# Nanobody design against a heptose bisphosphate phosphatase

A tryptophan on a loop of the target, D,D-heptose 1,7-bisphosphate phosphatase from a Patescibacteria bacterium, meets both CDR1 and CDR3 of the starting nanobody. The surrounding site is mostly loops, mixing charged and aromatic side chains. All structures and shifts in binding here come from computation, not measurement.

Target sequence: MKYLLLDRDGTINIEKEYLSNPDQLEFCTGAVDGLKKLSDAGYIFFIVTNQSGIGHGIFTREDFNKCMNRLYEMLDKEGIKIESAEFCPHHRGQQCNCRKPMIGMWESLKQKYPELEPKECVMVGDKDTDVILGKNIGCTTFRILSKKWPNEERGDYLVEGLNEVADILLNL

Starting nanobody: QVQLVESGGGLVQPRGSLRLSCAASGFTSSPYIISWYRQAPGKEREMVSTIAVGNDVTNYSDSVKGRFTISRDNAKNTVYLHMNSLKPEDTAVYYCNAENDYDDPWGQGTQVTVSS

Predicted structure:
């Protein structure tokens, strides 16, 4: 049994920089195809996302929830289920344990899902902080290559999208 | 390599005004959010105001709402804090912070002192 820990923005949906309007959600190239293959193979998906716009008051928790609900609807139409999602709402001046690459969101997931073990988990994201989070947890890491962000944390695997994540995991 | 430089602090009388500047350089990707924080001696750093770069949405703490205005100048990569109706309680070191998903640097700070 295998688990994916997924970044949201830039991994599942195209990065829209503090997305607060659900009508702007668009899938990344290869995301649906990759997640379908992994779902068909019995993988279970969790989202872990930093959402500092909430803490800064740029958008509300309700705005975030509407975006998540729209994402769930779009994924459901493709036969893809997200088992649970964690988010960090804090602004940069707040102290917290949950903003990636800290492990507070992982600890919350493990409390809800005690069966989660790091060696059965895969962390996927397009930012250095996603790879560092996966290393802090002790799970396999996939770095999606970014044209926007530095690619200094390359992970166990460097890929261009979720379709390549699926190809590697299912052919191994 | 990423730098934020605050300026414009000083000594001012109550009900006076100041404009702070935060000049940003060295970002490989533009920050998403630029914020002003302040820290008085013996107190925790608190958020004062924030601006989202993409859509210019702003937010203010209750303590400054109606008195302070945040704005930015795209051409100069600079964010301003216009402070009006200053009170002695506004005395603090003011810091700017800029964030994207990769970097969240802080400036060195600029002192604002409102005489009592």
């Amino acid at each position: 049994m295998k688990y994916l820990l997924l970044d949201r923005d830039g991994t599942i949906n195209i990065e829209k920089e503090y997305l607060s309007n659900p009508d702007q959600l668009e899938f990344c190239t290869g995301a649906v195809d990759g997640l379908k293959k992994l779902s068909d193979a019995g993988y279970i998906f969790f989202i872990v996302t930093n959402q500092s716009g909430i803490g800064h008051g740029i958008f509300t928790r309700e705005d975030f929830n509407k975006c998540m609900n729209r994402l769930y609807e779009m994924l459901d139409k493709e036969g893809i289920k997200i088992e649970s999602a964690e988010f960090c709402p804090h602004h940069r001046g707040q102290q917290c344990n949950c903003r990636k690459p800290m492990i507070g969101m992982w600890e919350s997931l493990k409390q809800k899902y005690p069966e989660l073990e790091p060696k059965e988990c895969v962390m996927v994201g397009d930012k250095d902080t996603d790879v560092i989070l996966g290393k802090n947890i002790g799970c396999t890491t996939f770095r999606i290559l970014s044209k926007k962000w530095p690619n200094e944390e390359r992970g166990d695997y460097l890929v261009e999208g979720l379709n390549e994540v699926a190809d590697i995991l299912l052919n191994l | 390599q990423v730098q934020l430089v605050e300026s414009g602090g000083g000594l001012v009388q109550p009900r006076g005004s100041l404009r702070l500047s935060c000049a940003a350089s060295g970002f490989t990707s533009s920050p998403y959010i630029i914020s002003w924080y302040r820290q008085a001696p013996g107190k925790e750093r608190e958020m004062v105001s924030t601006i989202a770069v993409g859509n210019d949405v702003t937010n203010y703490s209750d303590s400054v709402k109606g008195r302070f205005t945040i704005s930015r100048d795209n051409a100069k990569n600079t964010v301003y804090l216009h402070m009006n109706s200053l009170k002695p309680e506004d005395t603090a070191v003011y810091y700017c912070n800029a964030e994207n998903d990769y970097d969240d640097p802080w400036g060195q700070g600029t002192q604002v002192t409102v005489s009592s």

Numbering is sequential along each chain. Initially, CDR1 lies against target Tyr18, Lys148 and Trp149, CDR2 covers target His56 to Ile58, and the acidic CDR3 reaches target Arg92 and Lys127.

## Step 1: N100A

N100A, in CDR3, is predicted to improve binding. Alanine gives up asparagine's packing against target Trp149 but keeps the backbone hydrogen bond to target Arg92, while binder Ser30 gains one to target Lys148. The smaller side chain may let the loops settle differently. Ala100 enters the working design.

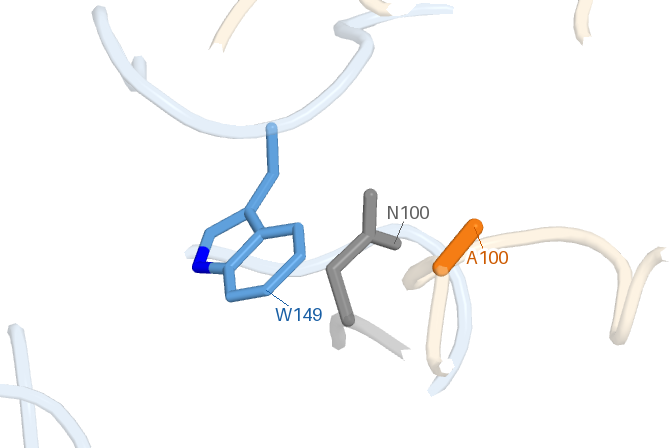
N100A beside target Trp149, with the old side chain gray, the new one orange and target residues blue. These views use one predicted model apiece and draw its polar contacts as dashes; only those that persist from model to model count as bonds in the text.

## Step 2: S29L

The predicted effect of S29L, in CDR1, is negative. Serine hydrogen-bonds to the backbone of target Lys148, whereas leucine has no hydroxyl and finds no lasting partner. Neighboring Ser30 also loses its bond, suggesting a loosened loop. Ser29 stays.

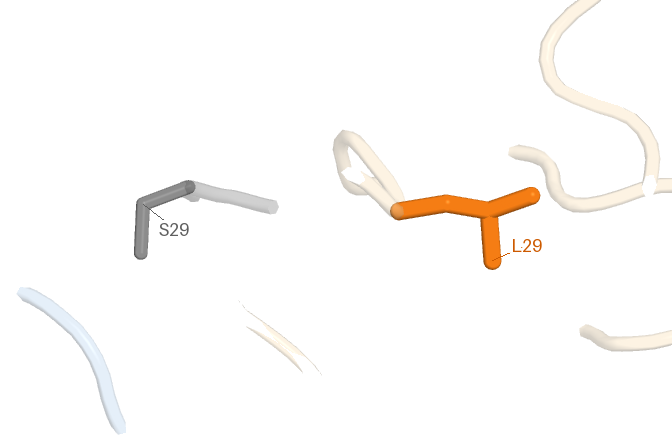
S29L, with the old binder superimposed on the new pose.

## Step 3: E99D and D101E

Together, the CDR3 changes E99D and D101E are expected to hurt greatly. Binder Glu99 had formed salt bridges with target Arg92 and Arg99, and binder Asp101 hydrogen bonds with target Asp128 and Thr129. The variant cannot be placed reliably. Charge is conserved, so side-chain length probably matters at one or both positions.

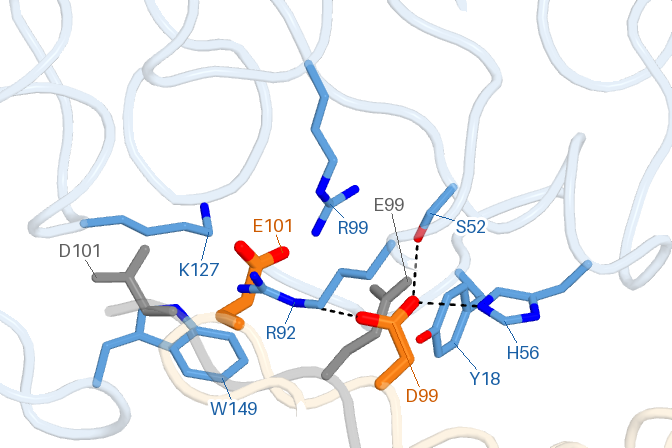
E99D and D101E with target Arg92, Arg99, Lys127 and Trp149.

## Step 4: Y32K and D104N

Y32K in CDR1 with D104N in CDR3 is predicted to weaken binding sharply. The pair removes a ring lying against target Glu17, Tyr18 and Trp149, and a charge paired with target Arg92. No dependable pose emerges, and either loss could be responsible.

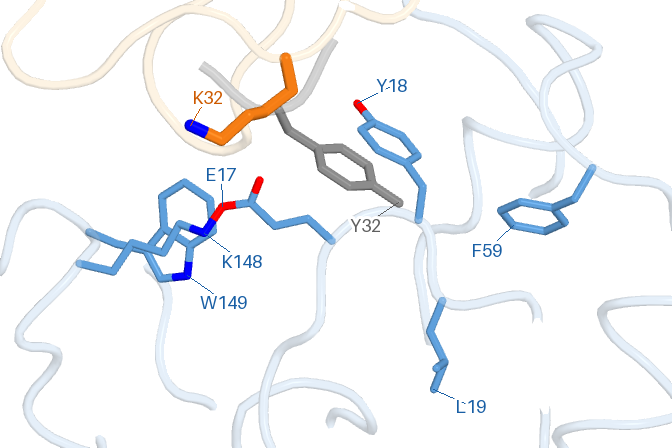
Y32K near target Glu17, Tyr18, Lys148 and Trp149.

## Step 5: Y32F and D104N

Y32F with D104N is far inferior by the score. Binder position 32 keeps its ring this time, yet the pose is again uncertain. The cause could be the missing tyrosine hydroxyl or the neutral amide, which cannot form a salt bridge with target Arg92.

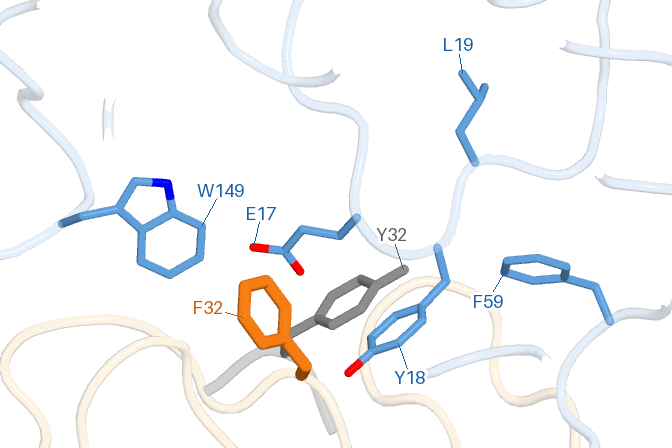
Y32F near target Glu17, Tyr18 and Trp149.

## Step 6: E99D and D104N

Combining E99D and D104N is predicted to impair binding severely. Both original acids pair with target Arg92. Shortening one and neutralizing the other plausibly leaves that arginine poorly matched, though there is no trustworthy pose to inspect.

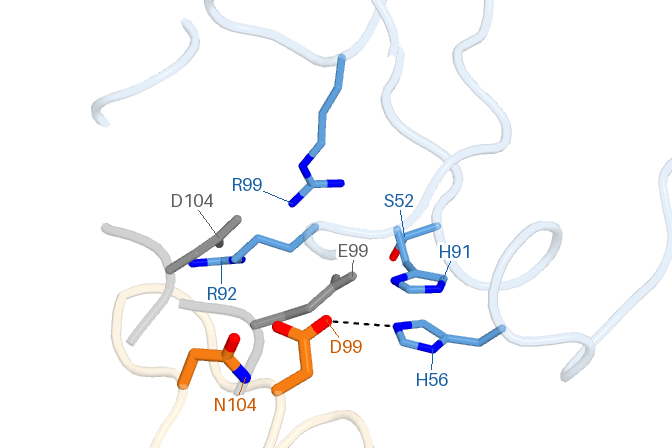
E99D and D104N with target His56, Arg92 and Arg99.

## Step 7: Y32F

Y32F alone leaves predicted binding about the same. Tyrosine's packing gives way to a backbone hydrogen bond with target Tyr18. The hydroxyl appears dispensable, which points to D104N as the likely liability in step 5. The working design keeps Tyr32.

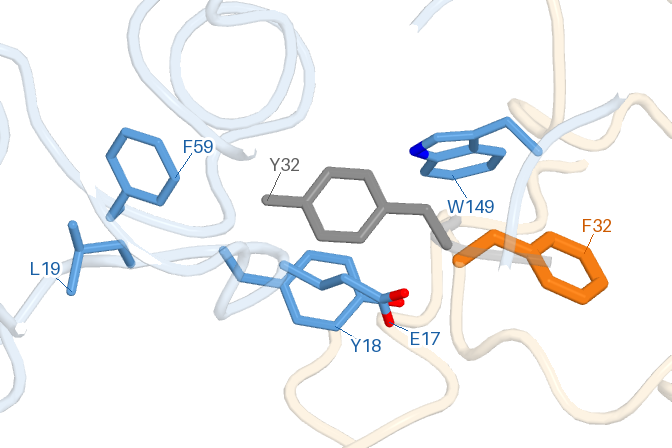
Y32F with target Glu17, Tyr18, Leu19 and Trp149.

## Step 8: A52I and D104R

For A52I in CDR2 with D104R, the predicted effect is strongly negative. Binder Ala52 had touched target Tyr18 and Ile58, and the variant has no reliable placement. Replacing the acid beside target Arg92 with a positive charge could cause repulsion, but the isoleucine's share is unknown.

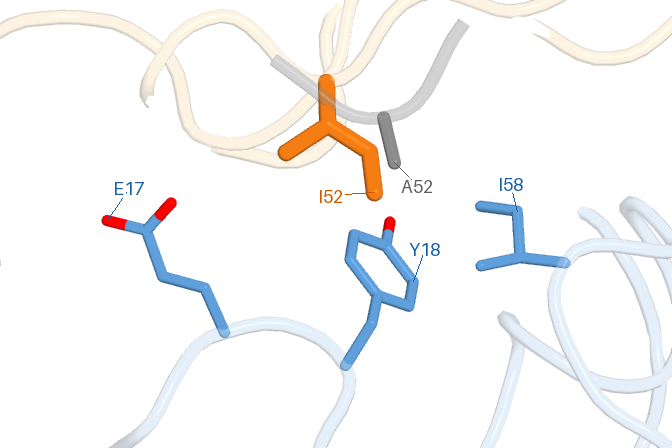
A52I near target Glu17, Tyr18 and Ile58.

## Step 9: N55V and D101N

N55V in CDR2 plus D101N is expected to hurt. Valine rests against target Tyr18, which asparagine only grazed. Binder Asn101, however, loses aspartate's contacts with target Lys127, Asp128, Thr129 and Trp149, merely brushing Pro150. That loss may outweigh the added packing.

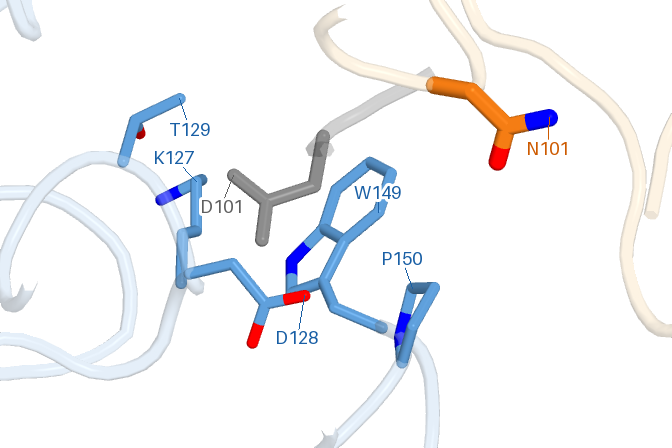
D101N with target Lys127, Asp128, Thr129 and Pro150.

## Step 10: G54R

G54R, in CDR2, is predicted to weaken binding. Arginine packs against target Glu17, which glycine scarcely reached, but forms no salt bridge, and binder Glu99 loses its bridge to target Arg99. The loop may also benefit from glycine's flexibility.

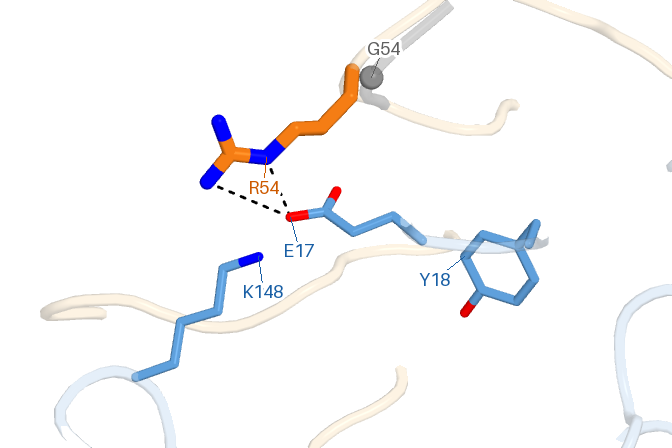
G54R near target Glu17, Tyr18 and Lys148.

## Step 11: E99Y

By the score, E99Y is greatly inferior. Glutamate had bonded to target Ser52, Arg92 and Arg99, and with tyrosine the pose is unresolved. A bulky neutral ring probably suits this positive patch poorly. The working design still carries only N100A.

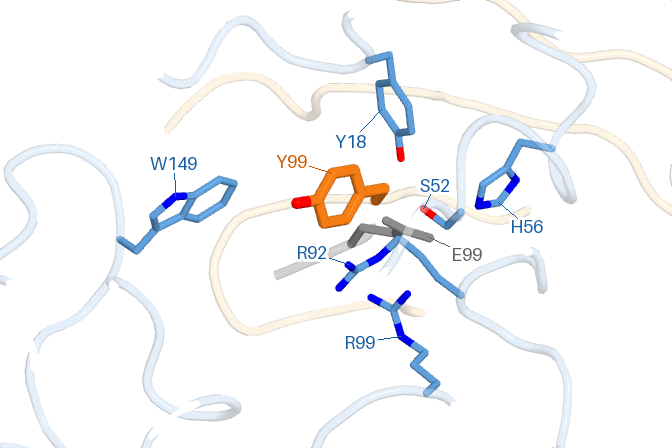
E99Y with target Ser52, Arg92 and Arg99.

## Step 12: Y32F and N59S

Y32F with the CDR2 change N59S is predicted to strengthen binding. Phenylalanine keeps tyrosine's packing partners and adds target Glu15 and Lys148. Serine preserves the hydrogen bond to the backbone of target His56 with less bulk. Since Y32F alone was neutral, the gain seems to come from serine or the combination. Both join the working design.

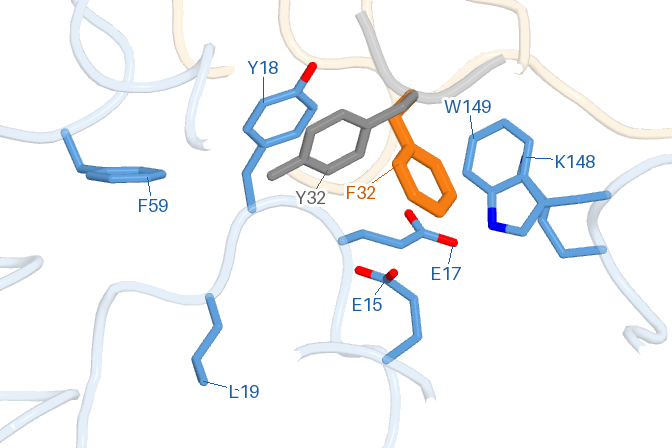
Y32F among target Glu15, Glu17, Tyr18, Lys148 and Trp149.

## Step 13: P31D

P31D, in CDR1, is expected to hurt substantially. Proline hardly reached target Lys148. Aspartate forms a salt bridge with it but also sits near the like charge of target Glu17, while binder Ser29 and Phe32 lose contacts. Repulsion or the loss of proline's rigidity may disturb the loop.

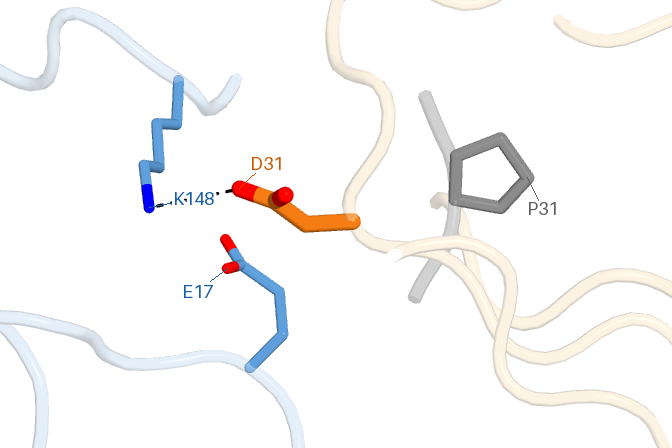
P31D with target Glu17 and Lys148, the old binder superimposed on the new pose.

## Step 14: S30R and A52L

The predicted effect of S30R in CDR1 with A52L is positive. Arginine keeps the backbone bond to target Lys148 and adds a salt bridge to target Glu17. Leucine spans target Tyr18 and Ile58, where alanine in the working design reached only Ile58. Charge pairing, nonpolar packing or both could contribute, and both changes are carried forward.

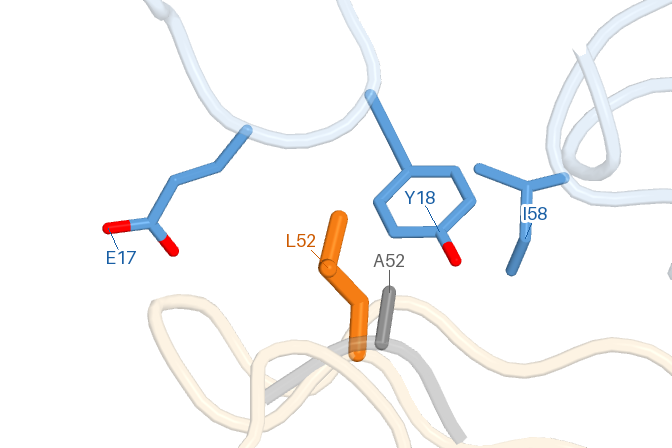
A52L near target Glu17, Tyr18 and Ile58.

## Step 15: F32L and S59T

F32L with S59T is predicted to impair binding. Leucine misses target Glu15 and Trp149, which the ring touched, and binder Arg30 loses its salt bridge and hydrogen bond. Threonine keeps serine's bond and adds packing, so the missing ring is the likelier cause, though neither change is isolated.

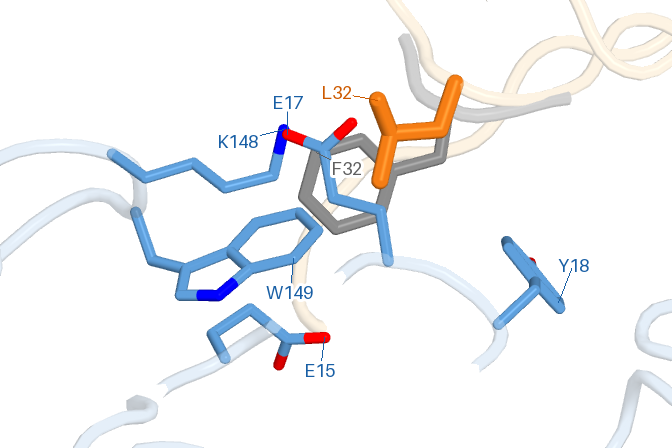
F32L among target Glu15, Tyr18, Lys148 and Trp149.

## Step 16: S59F and Y102D

S59F with the CDR3 change Y102D is far inferior by the score. Serine had bonded to the backbone of target His56, and tyrosine had rested on target Pro101 and Ile132. No credible pose remains. A ring may crowd the first site, or a carboxylate may suit the nonpolar second site poorly.

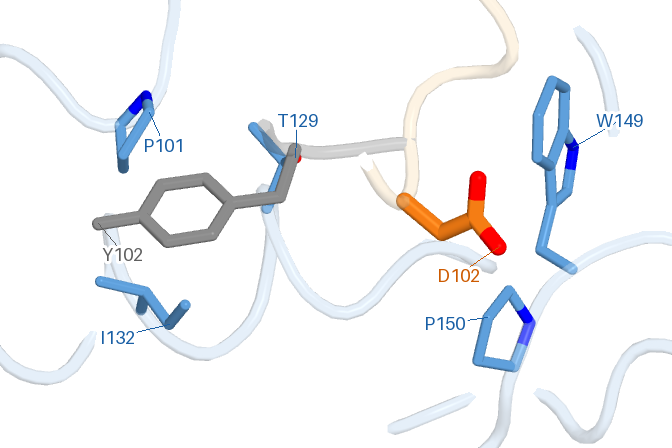
Y102D near target Pro101 and Ile132, the variant superimposed on the earlier design's pose.

## Step 17: I33L and S59N

I33L in CDR1 with S59N makes little predicted difference. Leucine keeps isoleucine's packing against target Tyr18 and His56, though not Arg92, and asparagine reproduces serine's contacts. Similar chemistry seems sufficient here, and the working design is unchanged.

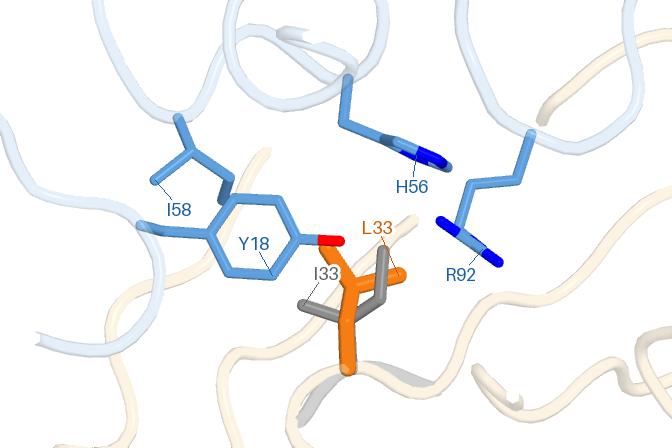
I33L with target Tyr18, His56, Ile58 and Arg92.

## Step 18: S59N and E99Y

S59N with E99Y is predicted to weaken binding greatly. Asparagine retains the bond to target His56, but tyrosine only skims target Tyr18 and Arg92, losing glutamate's hydrogen bond and salt bridge. Taken with step 11, this implicates E99Y.

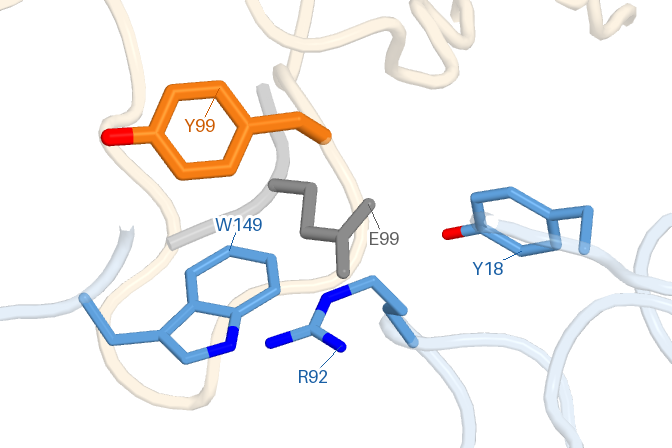
E99Y near target Tyr18, Arg92 and Trp149.

## The resulting design

The best design comes from step 14 and carries S30R, Y32F, A52L, N59S and N100A. It is far superior to the start by the score, with a confidently predicted interface.

Final nanobody: QVQLVESGGGLVQPRGSLRLSCAASGFTSRPFIISWYRQAPGKEREMVSTILVGNDVTSYSDSVKGRFTISRDNAKNTVYLHMNSLKPEDTAVYYCNAEADYDDPWGQGTQVTVSS

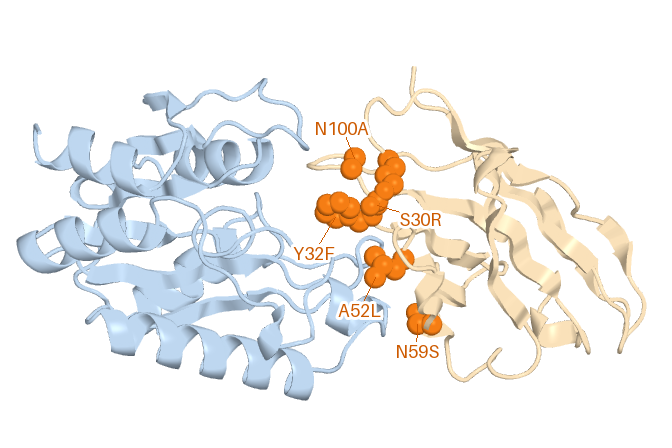
The final complex, with the target pale blue, the binder pale orange and side chains that differ from the start as orange spheres.

## What this target wants

In CDR3, the predictions favor acids around target Arg92: a full-length glutamate at binder position 99 and, judging from paired changes, aspartate at 104. They also favor a small alanine at 100. Less directly, they support binder Asp101 for hydrogen bonding and Tyr102 for nonpolar packing.

In CDR1, they favor a hydrogen-bonding serine at 29, proline at 31, an aromatic ring at 32 and a branched nonpolar residue at 33. Binder Arg30 and Leu52 are favored as a pair, and position 59 accepts serine or asparagine facing the backbone of target His56. Binder Ser35, Tyr37, Met47, Thr50 and Trp106 also make contacts but are untested.

The predictions disfavor tyrosine at binder position 99, leucine at 29, aspartate at 31, arginine at 54, and combinations that shorten or neutralize the CDR3 acids. A new contact is not expected to help by default, since it can come at the cost of others that hold the loops in place.